# Substitutions in a nanobody designed against a halobacterial output domain

The target is the Halobacterial output domain-containing protein from Halobacteria.

Target sequence: MPESPHDRSNAGPQAYRTDGYSMISTRVVLVIADETGTEIDALPTLYETINPEALDQLVESATDRAVSVTFEYYNHRITVTGDGEIDVRPV

Starting nanobody, numbered sequentially along the chain: QVQLVESGGGLVQAEGSLRLSCLVSGDTSSNNVLGWYRQAPGKQREFVARILSERFITYADSVRGRFTISKDNSKKTLYLQMGSLQPEDTAVYYCRLTGIKIYWGQGTQVTVSS

Predicted structure:
């Protein structure tokens, strides 16, 4: 059982860390933090918007076909594709 | 707790090249973004480039194709290879780490002469 809400954003299979970072859900938070100049501790948890474990599993299961997930987080429209690209646009 | 120290700035002729380095020291978790920003005289600090990994790199439009960001995790060093430099690239260049906290370096001056 996670002891805090933040533990849920980092859960994921270790076999699919394609570029040396943790899961795609963690990268989304990092991109938003950097884009907005906001420390991670000051951001809402991703869980409030989308299940980070489900996002991670969906992207990790992608093969030769593009998978695209679009959602809003911290006043931005985020599109994640199965190749691990993250597009961030202000709402 | 984290320190960022830029180096490699200097005076260079237009169309020249320069490589900036940023040494990252202290306890940096694996969950961070490293980036370069710059501030020209009389202007606001602006984004230049950021790297999450070798596959997740973003450049400002003004530097795309001329600058290359990279990092060496074993040396804890962020790089900015700057090519085809123009006088408008003249600025103080800062590295930034964005994670649980945000840390800035002290900056390094780049001056491009015509």
């Amino acid at each position: 059982m996670p002891e805090s809400p933040h533990d849920r954003s980092n859960a994921g299979p270790q076999a699919y860390r394609t570029d040396g970072y943790s899961m795609i859900s963690t990268r989304v938070v990092l991109v938003i933090a950097d884009e907005t100049g906001t420390e991670i501790d000051a951001l809402p948890t991703l869980y409030e918007t989308i299940n980070p474990e489900a996002l991670d599993q969906l992207v990790e299961s992608a093969t030769d076909r593009a998978v695209s997930v679009t959602f809003e987080y911290y006043n931005h429209r985020i599109t994640v594709t199965g190749d691990g690209e993250i597009d961030v646009r202000p709402v | 707790q984290v320190q960022l120290v830029e180096s490699g700035g200097g005076l260079v002729q237009a169309e020249g090249s320069l490589r900036l380095s940023c040494l990252v020291s202290g306890d940096t978790s694996s969950n961070n973004v490293l980036g370069w920003y710059r501030q020209a005289p009389g202007k606001q600090r602006e984004f230049v480039a950021r790297i999450l990994s070798e596959r997740f790199i973003t450049y400002a439009d003004s530097v795309r194709g001329r600058f290359t960001i990279s990092k060496d995790n074993s040396k804890k060093t962020l790089y900015l290879q700057m090519g085809s430099l123009q006088p408008e690239d003249t600025a103080v260049y800062y590295c930034r780490l964005t994670g649980i906290k945000i840390y800035w370096g002290q900056g390094t001056q780049v001056t491009v002469s015509s």

All structures and changes in binding described here are computed predictions, not measurements.

## The CDR3 edge and neighbouring loops

The first mutant carries Ile102Lys in CDR3. Ile102 lies against target Gly37, Thr38 and Glu39, with a backbone hydrogen bond to Glu39. The predicted loss is large, and no reliable complex emerges. Despite the nearby acid, this site may need a branched hydrophobic side chain more than a positive charge.

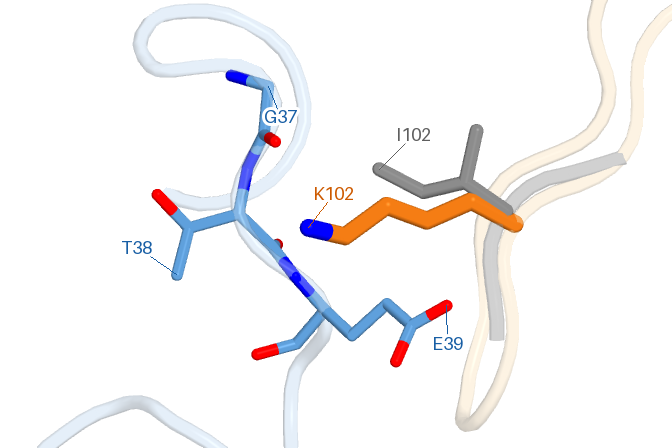
Ile102Lys laid onto the earlier pose beside target Gly37, Thr38 and Glu39, with the old side chain gray, the new one orange and target residues blue. Dashes in these pictures mark polar contacts in a single prediction; the text goes by what most predictions agree on, which may be fewer bonds.

Leu52Phe in CDR2 is combined with Gly99Leu and Ile102Leu in CDR3. Leu52 touches target Arg27 and bonds through its backbone to target Tyr21, Gly99 shares a backbone hydrogen bond with target Ile40, and Ile102 covers the target's Gly37–Glu39 stretch. The mutant ranks far worse and cannot be placed with confidence. Added bulk at 52 or 99 could be responsible, but the effects are not separable.

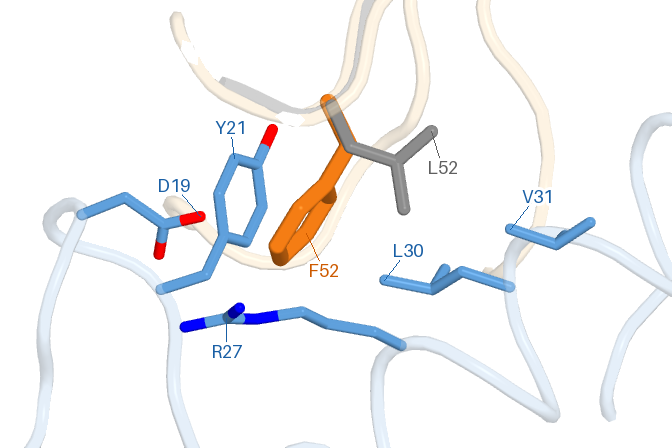
Leu52Phe laid onto the earlier pose, near target Tyr21, Arg27, Leu30 and Val31.

Another mutant joins Asn31Tyr in CDR1 with Leu52Thr and Arg96Asn. Asn31 rests on target Thr26, Leu52 meets target Tyr21 and Arg27, and Arg96 of CDR3 holds target Asp34 by a salt bridge and a hydrogen bond to its backbone. Together they are expected to hurt severely, and the binding mode is uncertain. Asparagine cannot supply the salt bridge, which is one plausible cause.

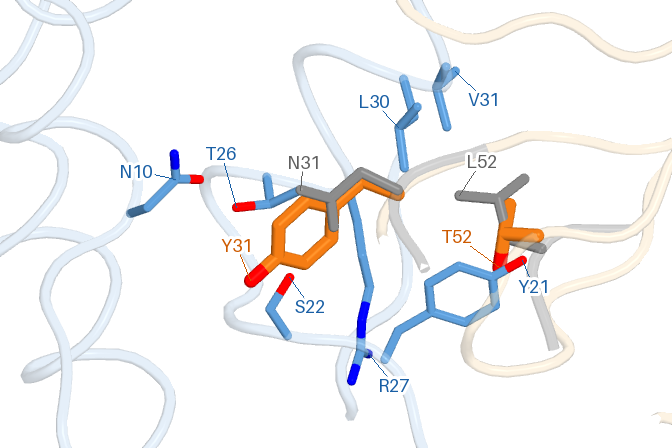
Asn31Tyr and Leu52Thr laid onto the earlier pose, near target Tyr21, Thr26, Arg27 and Leu30.

## CDR1 and the target helix

Asn31Asp alone alters the residue resting on target Thr26. It ranks better and becomes the current lead. Asp31 keeps that contact and also reaches target Leu30, while binder Asn32 loses its backbone hydrogen bond to target Tyr21. The loop may sit better against the helix, although the contacts show no specific role for the new charge.

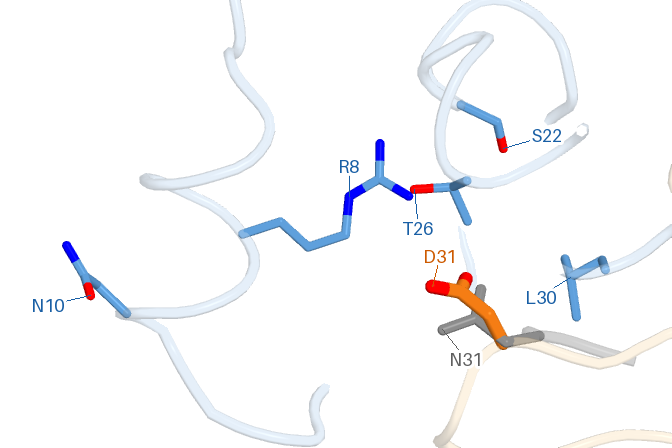
Asn31Asp near target Ser22, Thr26 and Leu30.

Val33Ile enlarges a CDR1 side chain that contacts target Leu30 and Asp34. The ranking is essentially unchanged, so the current lead keeps valine. Ile33 additionally reaches target Val31, and binder Ile100 gains a backbone hydrogen bond with target Ile40, but binder Leu52 loses touch with target Leu30. These shifts may offset one another.

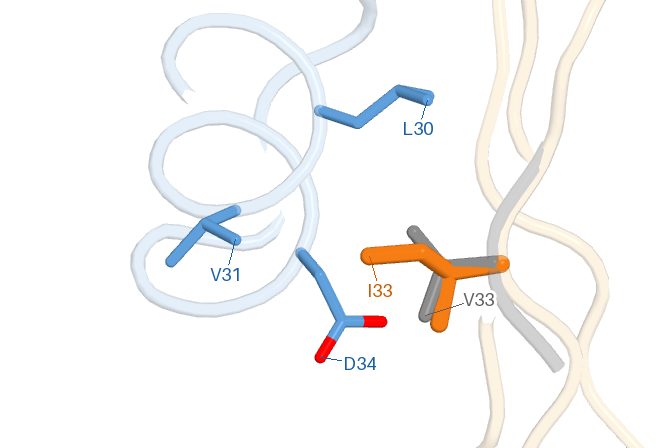
Val33Ile beside target Leu30, Val31 and Asp34.

Asn32Tyr in CDR1 is tested with Gly99Ser, Ile100Leu and Lys101Asn in CDR3. Asn32 only grazes target Leu30, Gly99 bonds to the backbone of target Ile40, Ile100 leans on target Asp41, and Lys101 forms a salt bridge with target Glu39. The mutant is far inferior by the score and yields no dependable structure. Losing the lysine's charge or the glycine's flexibility could explain this, though neither is isolated.

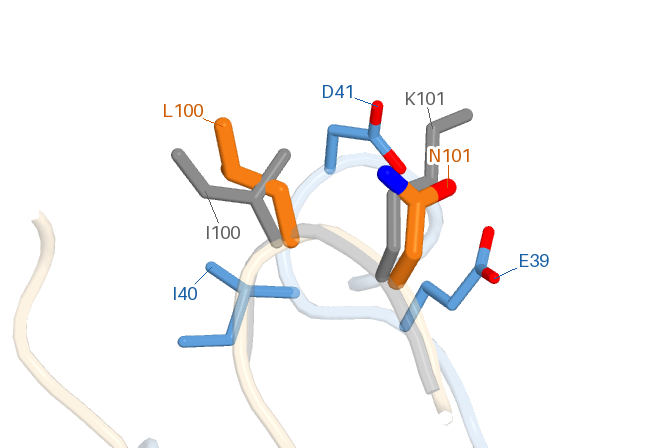
Ile100Leu and Lys101Asn laid onto the earlier pose, beside target Glu39, Ile40 and Asp41.

Ser30Glu puts an acid at a CDR1 position with no persistent target contact. No appreciable change is predicted, and the substitution is not retained. Glu30 also stays clear of the target, which probably explains the indifference.

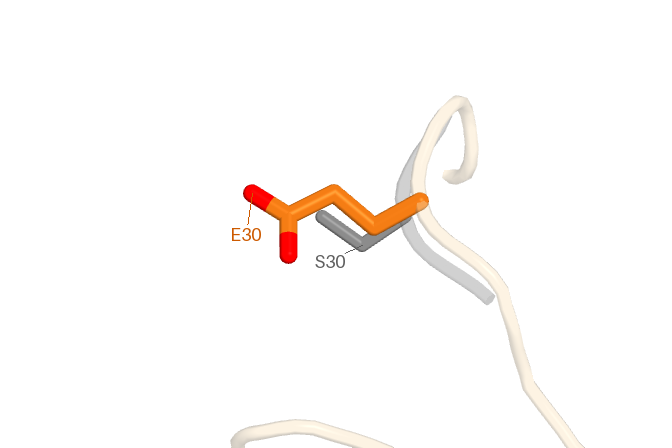
Ser30Glu, with no target residue close enough to be drawn.

## CDR2 and the hydrophobic face of the helix

Leu52Trp replaces a leucine that, in the current lead, lies across target Arg27, Leu30 and Val31. This mutant ranks worse. Trp52 only brushes Arg27 and Leu30 and loses Val31, suggesting that the large, rigid ring fits this surface poorly.

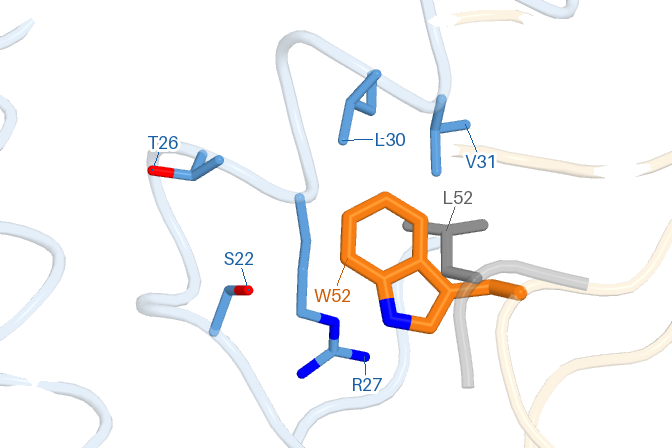
Leu52Trp near target Arg27, Leu30 and Val31.

Leu52Thr, now on its own, puts a small polar residue against the same patch. The result is a predicted loss, and leucine stays. Thr52 retains only target Leu30 and is probably too short to span the site. Taken with tryptophan, this suggests a preference for a medium-sized hydrophobic side chain.

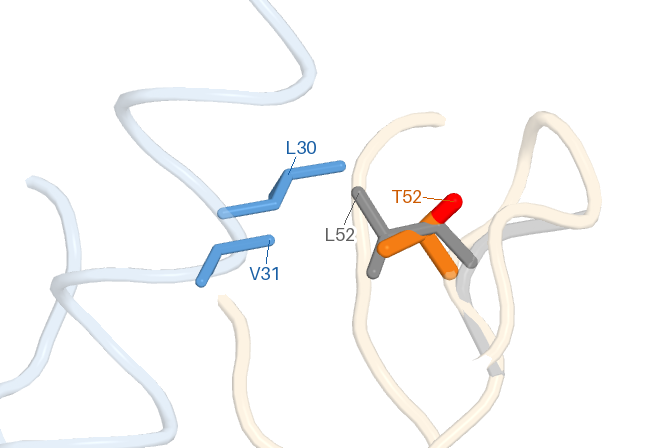
Leu52Thr near target Leu30 and Val31, with the old binder laid onto the new pose.

Val33Ile, Leu52Met, Ser53Asp and Ile100Leu enter together. Val33 touches target Leu30 and Asp34, Leu52 spans target Arg27, Leu30 and Val31, Ser53 has no lasting contact in the current lead, and Ile100 rests on target Asp41. The combination is superior by the score, and all four substitutions are carried forward.

Ile33 adds target Val31, while Met52 keeps Arg27 and Leu30. Asp53 forms a salt bridge with target Arg27 and lies against target Tyr21, which binder Glu54 and Arg55 now also engage. Leu100 keeps target Asp41 and adds a backbone hydrogen bond with target Ile40, while framework Tyr37 loses its hydrogen bond to target Asp34. The new charge pair is an attractive explanation, but only Val33Ile has been tested alone, and it was neutral.

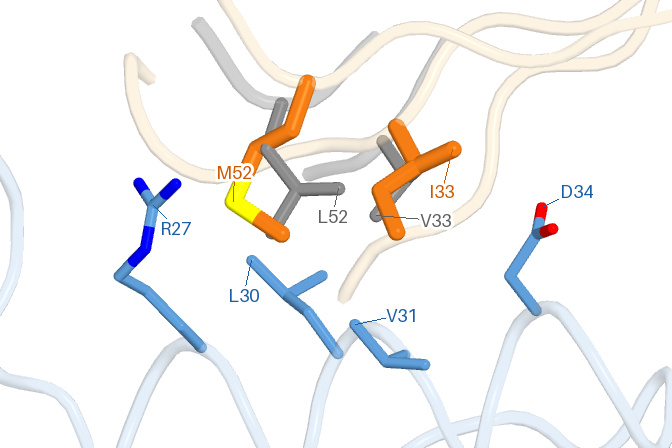
Leu52Met and Val33Ile beside target Arg27, Leu30, Val31 and Asp34.

## Charged contacts of CDR2 and CDR3

Asn32Pro, Arg55Leu, Arg96Val and Gly99Ala span the three CDRs. Asn32 skims target Leu30, and Gly99 now only skims target Leu30, Glu39 and Ile40. Arg55 forms a salt bridge with target Asp19, lies on Tyr21 and bonds to the backbone of Asp83, while Arg96 pairs with target Asp34. A large loss is predicted, with no trustworthy placement. Removing both arginines leaves nothing at these positions to pair with the target's acids, and proline may also distort CDR1.

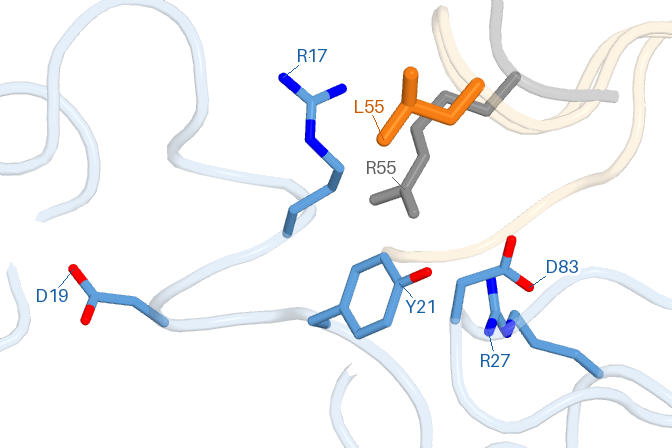
Arg55Leu near target Arg17, Asp19, Tyr21 and Asp83.

Arg55Gln, Phe56Leu and Gly99Arg are also tested as a set. Arg55 engages target Asp19, Tyr21 and Asp83, Phe56 of CDR2 covers target Val31, and Gly99 lies loosely by target Ile40. The mutant ranks far below the current lead. Gln55 gives up the arginine's contacts and merely grazes target Arg27, Leu56 touches Arg27 and Val31, and Arg99 makes only glancing contact. Binder Lys101 loses its salt bridges to target Glu39 and Asp41. Binder Tyr37 and Arg96 gain contacts with target Asp34, but these apparently cannot offset the lost charge pairs.

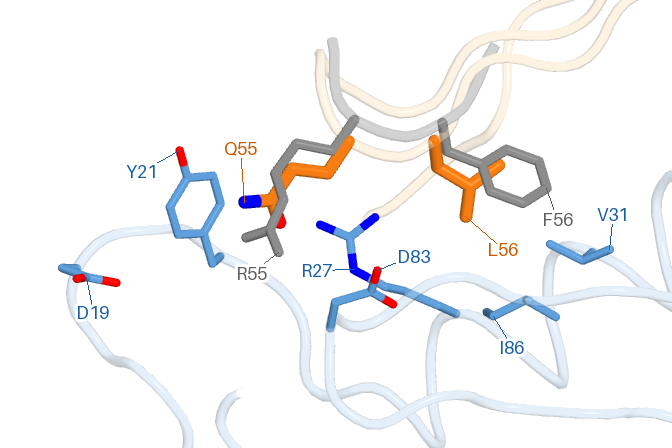
Arg55Gln and Phe56Leu near target Asp19, Tyr21, Arg27, Val31 and Asp83.

Ile33Tyr accompanies Arg50Lys, Glu54Thr and Phe56Ser in CDR2. Ile33 contacts target Leu30, Val31 and Asp34, Arg50 forms salt bridges with target Asp34 and Glu35, Glu54 hydrogen-bonds to target Tyr21, and Phe56 covers target Val31. The set is expected to hurt badly. Tyr33 and Lys50 preserve their predecessors' contacts, but Thr54 only brushes Tyr21 and Ser56 leaves Val31. The salt bridge from binder Arg55 to target Asp19 disappears, as does the contact of binder Leu100 with target Asp41. A loosened CDR2 is a likely, though unisolated, cause.

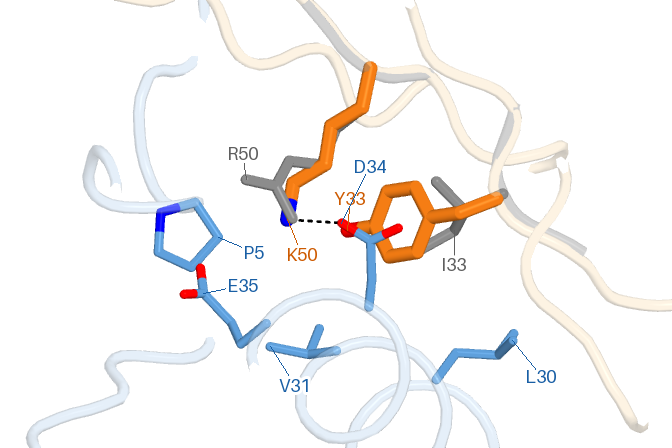
Ile33Tyr and Arg50Lys near target Leu30, Val31, Asp34 and Glu35, with the old binder laid onto the new pose.

## Loop positions around target Leu30 and Asp34

Asn32Tyr is combined with Thr58Asn in CDR2 and the reversion Leu100Ile. Asn32 grazes target Leu30, Thr58 makes no stable contact, and Leu100 bonds to the backbone of target Ile40 and rests on Asp41. A predicted gain makes this mutant the current lead. The new residues behave much like the old ones, and binder Arg55 loses its hydrogen bond to target Asp83, so the contacts do not explain the gain. Tyrosine at 32 is evidently tolerated here, although it was part of an earlier large loss.

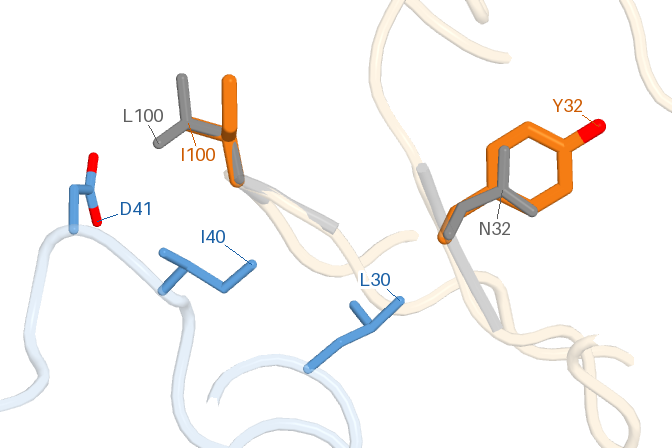
Leu100Ile and Asn32Tyr near target Leu30, Ile40 and Asp41.

Arg96Glu reverses the charge of the residue that binds both the side chain and the backbone of target Asp34. It ranks far worse, and no credible complex is obtained. Glutamate would face another acid and could not donate the hydrogen bond. This single substitution supports a need for arginine, consistent with the losses in the mutants containing Asn96 or Val96.

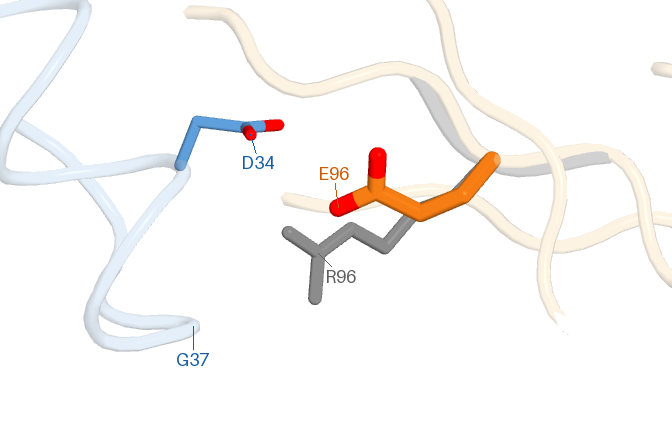
Arg96Glu laid onto the earlier pose, near target Asp34 and Gly37.

Asp31Thr changes a residue that by now hydrogen-bonds to target Tyr16 and Ser22. The two designs rank about equally, and aspartate is kept. Thr31 retains the Ser22 bond and touches target Leu30. Elsewhere, binder Met52 loses target Leu30, Gly99 its backbone bond with target Ile40, and Ile100 its contact with target Asp41. A small polar residue seems sufficient at 31, with or without a charge.

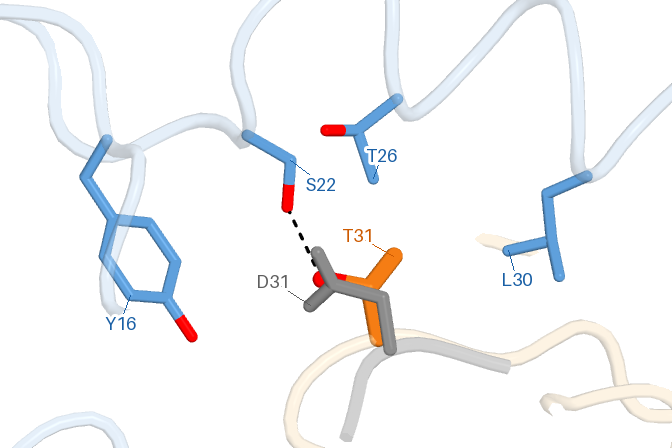
Asp31Thr near target Tyr16, Ser22, Thr26 and Leu30, with the old binder laid onto the new pose.

## What the predictions favor

The best design overall is the lead produced by Asn32Tyr, Thr58Asn and Leu100Ile. It ranks far better than the start and has a confidently predicted interface. Its net substitutions are Asn31Asp, Asn32Tyr, Val33Ile, Leu52Met, Ser53Asp and Thr58Asn.

Final sequence: QVQLVESGGGLVQAEGSLRLSCLVSGDTSSDYILGWYRQAPGKQREFVARIMDERFINYADSVRGRFTISKDNSKKTLYLQMGSLQPEDTAVYYCRLTGIKIYWGQGTQVTVSS

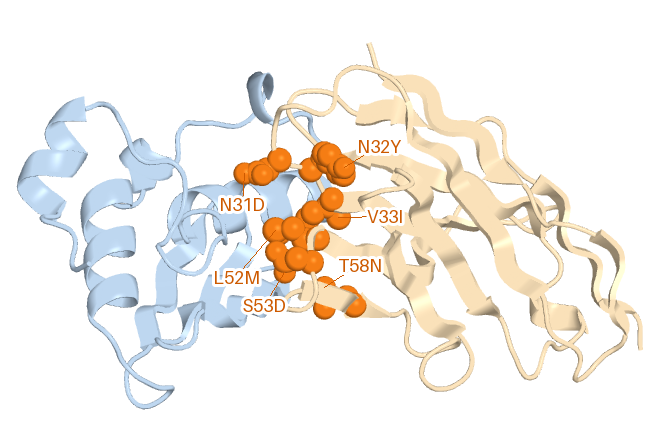
The final complex, with the target pale blue, the binder pale orange and side chains that differ from the start as orange spheres.

The predictions favor positive side chains opposite the target's acids. Binder Arg96 at target Asp34 has the most direct support, with Arg50 and Thr98 surrounding the same acid. Binder Arg55 pairs with target Asp19, despite the nearby like charge of target Arg17, and binder Lys101 pairs with target Glu39 and Asp41. Conversely, binder Asp53 complements target Arg27 and joins Glu54 at target Tyr21.

The helix face around target Leu30 and Val31 suits hydrophobic binder residues: valine or isoleucine at 33, leucine or methionine at 52, and phenylalanine at 56. Binder position 31 takes aspartate or threonine near target Ser22. In CDR3, the modelled interface relies on backbone bonds from Gly99 and Ile100 to target Ile40, and on Ile102 along target Gly37–Glu39.

The clearest substitutions to avoid are glutamate at 96, lysine at 102, and tryptophan or threonine at 52. The predictions also favor keeping Arg55, Phe56, Gly99 and Lys101, although these were replaced only alongside other changes.